# Nanobody side chains at the surface of a RelE/ParE family toxin

The target was a bacterial toxin of the RelE/ParE family, part of a type II toxin-antitoxin system. The site combined a stretch of strand near its N terminus with helical surfaces that mixed nonpolar and charged side chains.

Target sequence: MYKIEYLPCALDDLKEIAGYIMDKLDNPIAAENLVKEIVEKVDLLSDFPYSAPCYMPIKSLTHEYRKLLVKNYFIFYKVNETEKTVTVARIIYARRNIGTLLENT

Starting nanobody (VHH) sequence: EVQLVESGGGLVQPGGSLRLSCAASGFISSVYSIGWFRQAPGQEREFVAWISMYDDRTYYSDSAKGRFTISRDNAKNTVYLQMNSLKPEDTGVYFCAKLFPFSRSPSFADSWGQGTQVTVSS

All structures and outcomes here were predicted by a computational model, with no experimental check. Residues are numbered sequentially along each chain, not by an antibody numbering scheme.

In the starting design, the binder's CDR1 loop reached target Lys3, Tyr6, Leu11, Val39 and Asp43. CDR2 sat by the target helix running from Pro8 to Lys15, while CDR3 met helical residues from Lys15 to Glu40. Each variant was made from the current lead, the best design up to that point, and compared with it.

## CDR2 and CDR3 on the helices

The first variant combined Y54F in CDR2 with S103Y in CDR3, and the model rated it more likely to bind than the start. Binder Tyr54 had hydrogen-bonded to target Asp12 and the backbone of Pro8. Phe54, lacking the hydroxyl, gave up those bonds but still rested against target Pro8 and Leu11, nonpolar partners suited to a phenyl ring. Binder Ser103 had hydrogen-bonded to target Glu32, whereas Tyr103 found no consistent partner.

Elsewhere, binder Ser29 gained contact with target Ile4, binder Tyr32 added packing against target Asp43, and binder Phe108 left target Asn33. Neither substitution could be credited alone, and both were carried forward in the current lead.

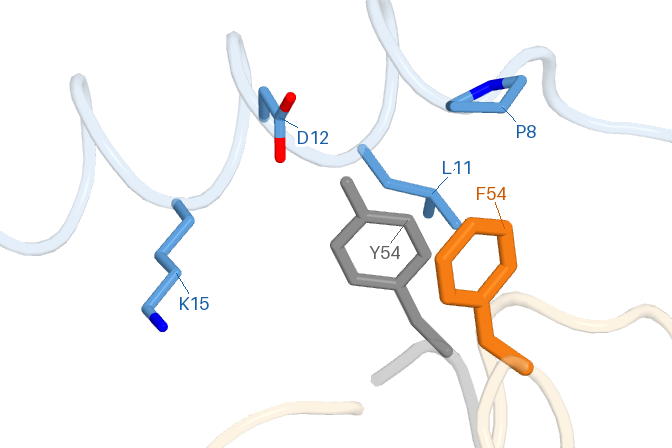
Y54F beside target Pro8, Leu11, Asp12 and Lys15, with the old side chain in gray, the new one in orange and target residues in blue. Each close-up shows one of several predicted models, with close polar atoms joined by dashes; the description keeps to bonds found in a majority of the models.

F102R, in CDR3, made predicted binding far less likely. Binder Phe102 had lain against target Leu14, Lys15 and Val35, and with arginine the model could not place the nanobody confidently. A positive charge probably suited neither the nonpolar surface nor the neighboring lysine.

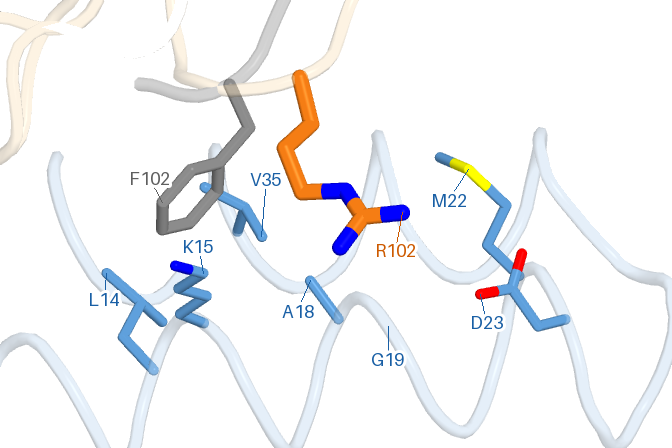
F102R among target Leu14, Lys15, Ala18, Met22 and Val35.

With F100M, also in CDR3, the design was much less likely to bind, by the model. Binder Phe100 had packed against target Lys36, Val39 and Glu40, and Met100 touched the same residues, so the contacts did not explain the drop. A broad, rigid ring may have covered the valine and the carbon stems of the charged residues better than a flexible chain could.

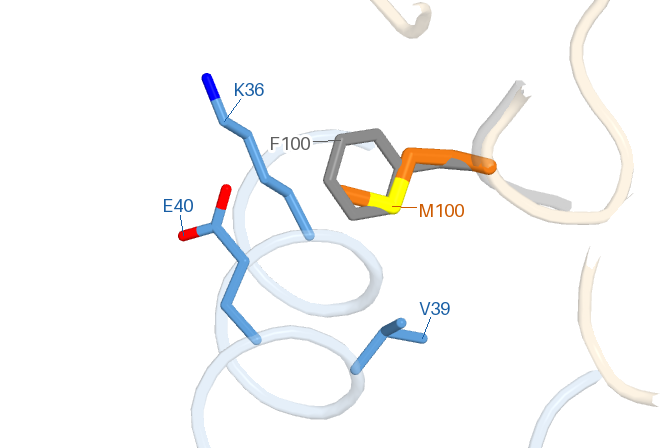
F100M next to target Lys36, Val39 and Glu40.

## The strand and the neighboring helical surface

S29Y in CDR1 was paired with F100N in CDR3, and the modelled likelihood of binding fell steeply. Binder Ser29 had touched target Ile4 and hydrogen-bonded to its backbone, while binder Phe100 had covered the patch around target Val39. No reliable arrangement of the complex emerged. Tyrosine may have been too bulky beside the strand, or asparagine too small and polar for the helix.

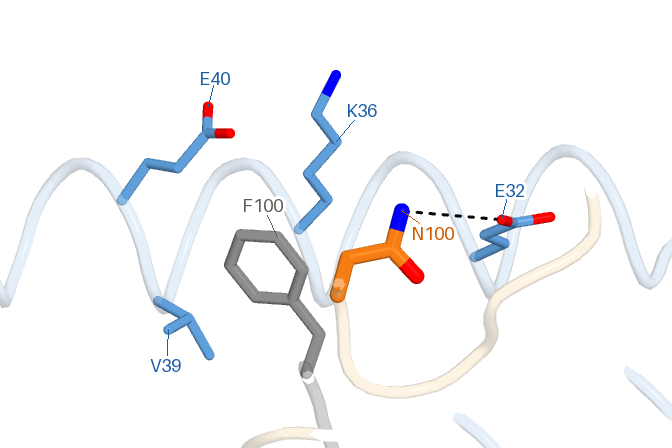
F100N with target Glu32, Lys36, Val39 and Glu40.

The CDR1 substitution F27E left the nanobody far less likely to bind in the prediction. Binder Phe27 had leaned on target Lys3 and Ile4. Glutamate could in principle have paired with that lysine, yet the variant had no trustworthy placement. This suggested that nonpolar packing along the strand mattered more here than an opposite charge.

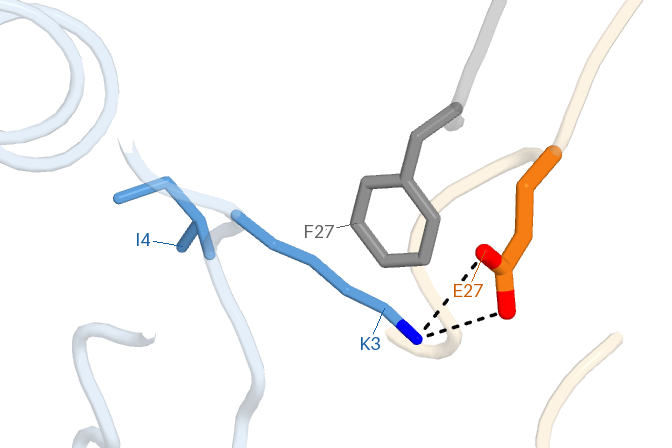
F27E beside target Lys3 and Ile4.

A variant carrying F102D and Y103R in CDR3 was judged by the model much less likely to bind. It removed the binder ring that had met target Leu14, Lys15 and Val35, along with a tyrosine that had no regular contact. Where the new side chains sat remained uncertain. The cost of stripping water from an aspartate on a largely nonpolar patch was a plausible cause, although the arginine could have contributed.

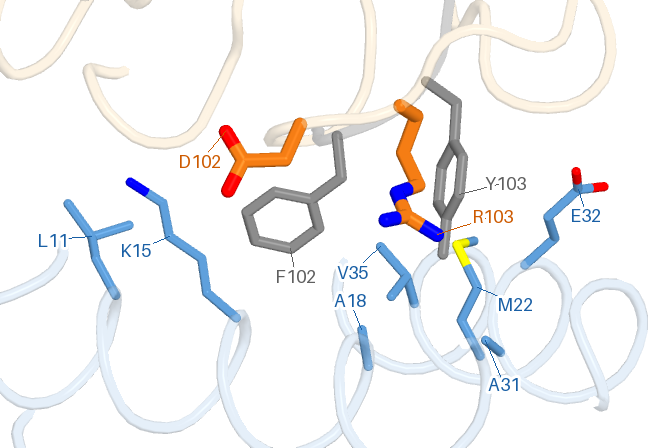
F102D and Y103R with target Leu11, Lys15, Ala18, Met22, Glu32 and Val35.

F54Y in CDR2, together with Y103F in CDR3, sharply lowered the predicted chance of binding. The restored binder Tyr54 touched target Pro8 and Leu11 as Phe54 had, without recovering its original hydrogen bonds. Binder Phe103 gained contact with target Glu32 and Val35, so the contacts offered no clear reason for the loss. An unpaired hydroxyl at binder position 54 might have been costly, but its effect was not isolated.

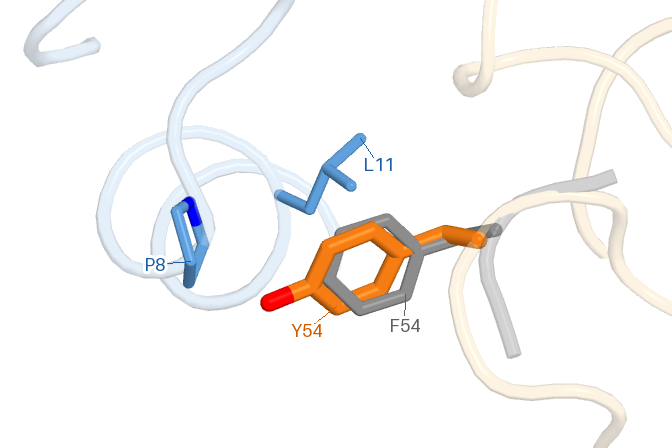
F54Y against target Pro8 and Leu11.

## CDR1 and CDR3 around the target's leucines and valines

When Y32L in CDR1 accompanied F100N in CDR3, binding became far less likely, by the model. Binder Tyr32 had packed against target Val39 and Asp43 and hydrogen-bonded to the aspartate, and binder Phe100 had also touched that valine. The variant could not be positioned with confidence. Leucine had no hydroxyl to offer and asparagine had little nonpolar surface, so either could have been responsible.

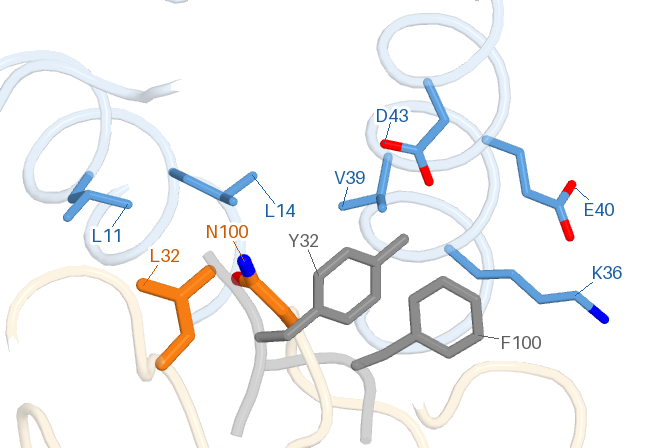
Y32L and F100N with target Leu11, Leu14, Lys36, Val39, Glu40 and Asp43.

S30A in CDR1 plus F102R in CDR3 gave a design predicted to be much less likely to bind. Binder Ser30 had only grazed target Tyr6, whereas binder Phe102 had sat against target Leu14, Lys15 and Val35. The model settled on no convincing complex. Since F102R alone had already caused a large drop, the result said little about alanine at binder position 30.

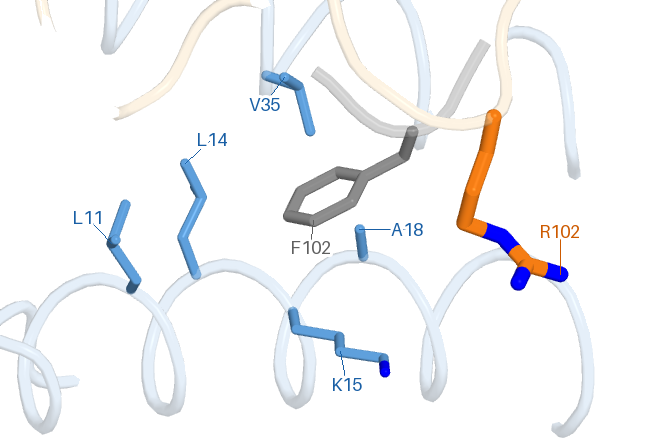
F102R, with the variant overlaid on the earlier design's pose, near target Leu11, Leu14, Lys15, Ala18 and Val35.

For V31I in CDR1, the computed likelihood of binding dropped greatly. Binder Val31 had fitted against target Tyr6, Leu11 and Val39; Ile31 kept the tyrosine and valine contacts but lost the leucine. Both side chains were branched and nonpolar, differing by a single methylene group, so the likely issue was fit in a space with little room to spare.

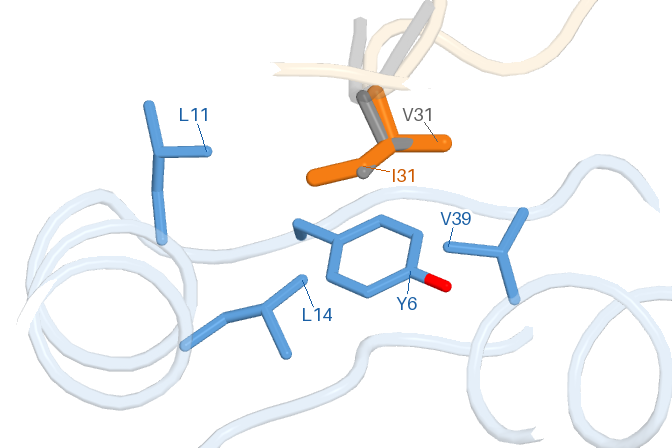
V31I among target Tyr6, Leu11, Leu14 and Val39.

Y32K, at the next binder position, was far less likely to bind according to the model. Lysine might have replaced the tyrosine's hydrogen bond to target Asp43 with a salt bridge, but no dependable binding geometry appeared. Charge apparently could not stand in for a ring that both covered target Val39 and held a hydroxyl toward the aspartate.

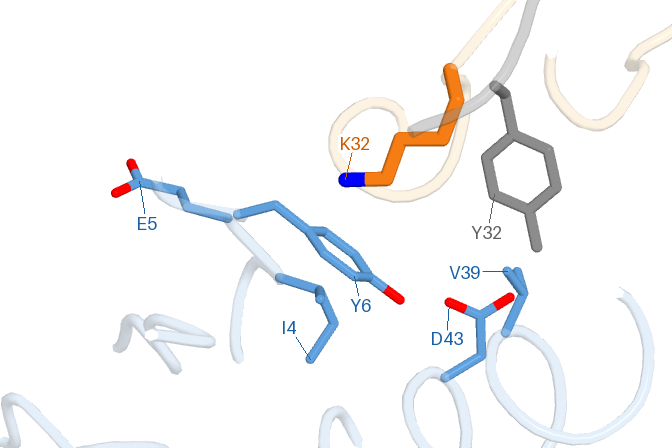
Y32K, superimposed on the earlier design's pose, with target Ile4, Glu5, Tyr6, Val39 and Asp43.

The CDR3 substitution F102L cut the modelled chance of binding severely. With leucine in place of the ring that had met target Leu14, Lys15 and Val35, the nanobody's position was again unresolved. Because leucine was uncharged, unwanted charge could not account for every loss at this position. The patch seemed to need the size or flat shape of phenylalanine as well as its nonpolar character.

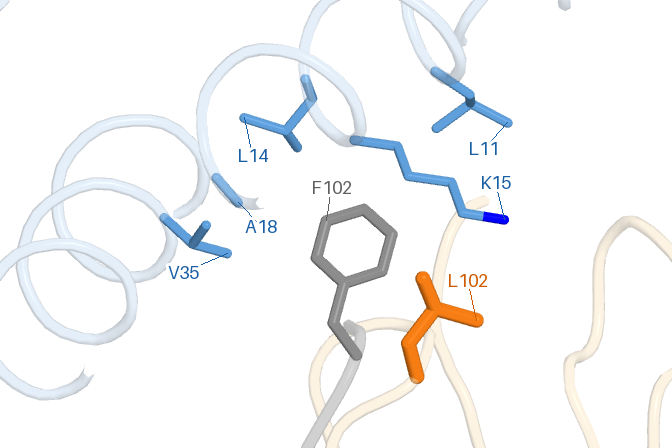
F102L, laid onto the earlier design's pose, beside target Leu11, Leu14, Lys15, Ala18 and Val35.

## The strand backbone and the helices under CDR3

With S30N in CDR1, the nanobody was more likely to bind, by the model. Where binder Ser30 had just brushed target Tyr6, Asn30 packed against it and hydrogen-bonded to its backbone. The longer amide side chain probably reached a backbone group that serine could not. This variant became the current lead, carrying Asn30 along with Phe54 and Tyr103.

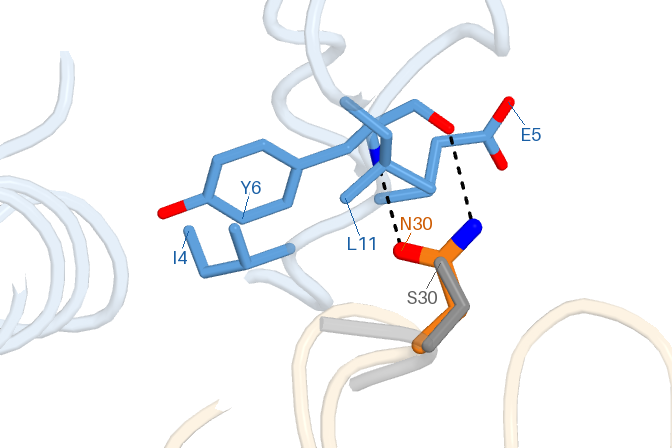
S30N alongside target Ile4, Glu5, Tyr6 and Leu11.

F100G and Y103G, made together in CDR3, left predicted binding much less likely. In the current lead, binder Phe100 covered target Lys36, Val39 and Glu40, and binder Tyr103 now touched target Met22. Both glycines instead made backbone hydrogen bonds to target Glu32, and the nanobody shifted.

Binder Ile28 gained contact with target Ile4 and Asp43, and binder Asp55 formed a salt bridge with target Lys15. Meanwhile binder Phe27 left the strand, and binder Ser29 lost its hydrogen bond there. The new interactions apparently did not make up for the lost packing and a more flexible loop.

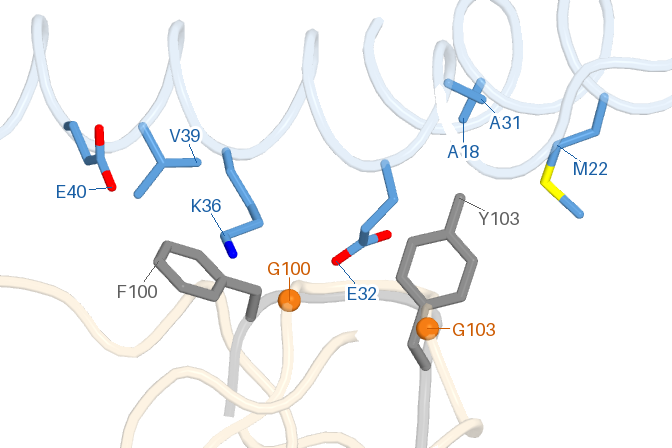
F100G and Y103G with target Met22, Glu32, Lys36, Val39 and Glu40.

The model rated F27W, in CDR1, less likely to bind than the current lead. Binder Phe27 had packed against target Lys3 and Ile4. Trp27 stayed on the lysine but traded packing on the isoleucine for a hydrogen bond to its backbone, while binder Ser29 lost its own bond to that residue. The larger ring thus seemed to gain an interaction at a neighbor's expense.

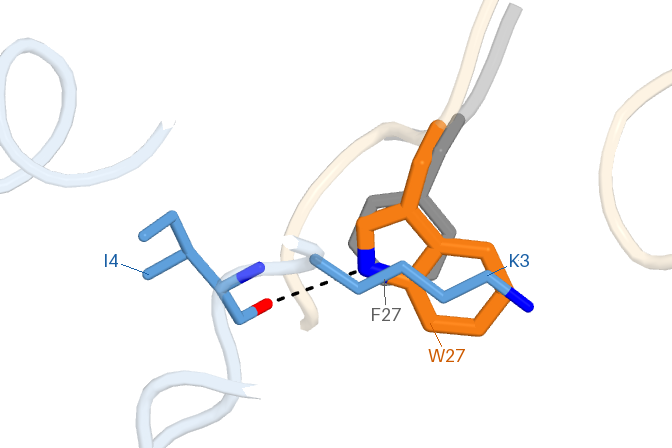
F27W next to target Lys3 and Ile4.

S107G with F108W, both in CDR3, left the predicted likelihood of binding about unchanged. Binder Ser107 had scarcely reached target Lys36, and Gly107 hydrogen-bonded to it through the binder backbone. Binder Trp108 kept the phenylalanine's contact with target Glu32 and added Val35, which binder Phe102 no longer touched. Gains and losses may have cancelled, and the pair was not carried forward.

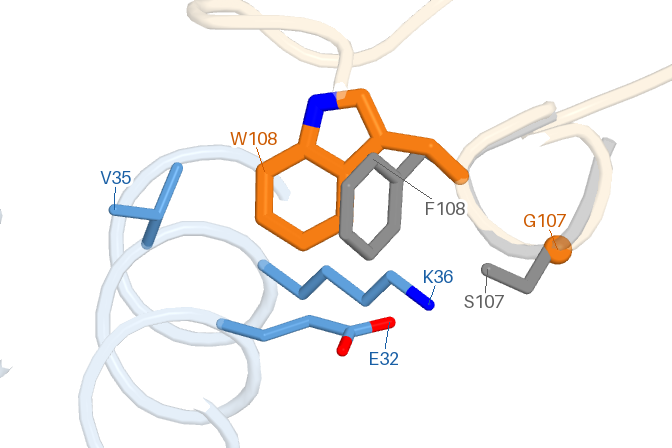
S107G and F108W beside target Glu32, Val35 and Lys36.

F102E in CDR3 made the design far less likely to bind, by the model. Binder Phe102 had nestled against target Leu14, Lys15, Ala18 and Val35. Glu102 exchanged that packing for a salt bridge with the lysine, and binder Pro101 lost contact with target Val39. As with arginine, aspartate and leucine at this position, the simplest reading was that the aromatic ring's fit had not been replaced.

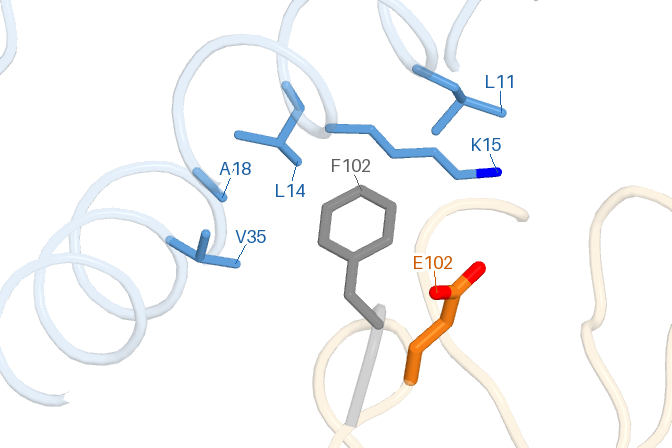
F102E among target Leu11, Leu14, Lys15, Ala18 and Val35.

## The whole interface

The best design overall was the S30N variant, which also carried Y54F and S103Y. By the model it was far more likely to bind than the start, although its interface was predicted with only moderate confidence.

Final nanobody sequence: EVQLVESGGGLVQPGGSLRLSCAASGFISNVYSIGWFRQAPGQEREFVAWISMFDDRTYYSDSAKGRFTISRDNAKNTVYLQMNSLKPEDTGVYFCAKLFPFYRSPSFADSWGQGTQVTVSS

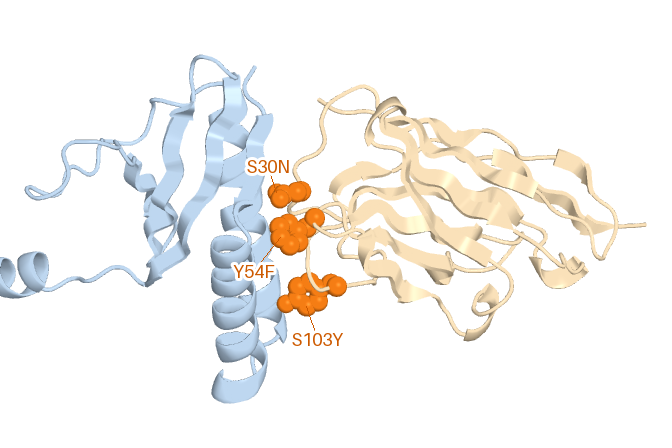
The whole final complex, with the target in pale blue, the binder in pale orange and the side chains changed by S30N, Y54F and S103Y as orange spheres.

Along the target's strand, the predictions favored binder Phe27 against target Lys3 and Ile4, followed by compact polar side chains able to reach the backbone: binder Ser29 at target Ile4 and binder Asn30 at target Tyr6. Where strand met helices, they favored a small branched valine at binder position 31 and a tyrosine at 32, with its ring on target Val39 and a hydrogen bond to target Asp43.

On the helices, they favored phenylalanine at binder position 100, over target Lys36, Val39 and Glu40, and at 102, over target Leu14, Lys15, Ala18 and Val35. Binder Phe54, on target Pro8 and Leu11, and binder Tyr103, on target Met22, were supported only as a pair. Binder positions 107 and 108 tolerated the one joint change tried.

The predictions argued against trading the binder's rings at 27, 32 or 102 for charged side chains, even with an opposite charge nearby. They also disfavored nonpolar replacements of a different size or shape at 27, 31, 100 and 102. What they favored for this target was closely fitted aromatic and nonpolar packing, bordered by hydrogen bonds to the strand backbone.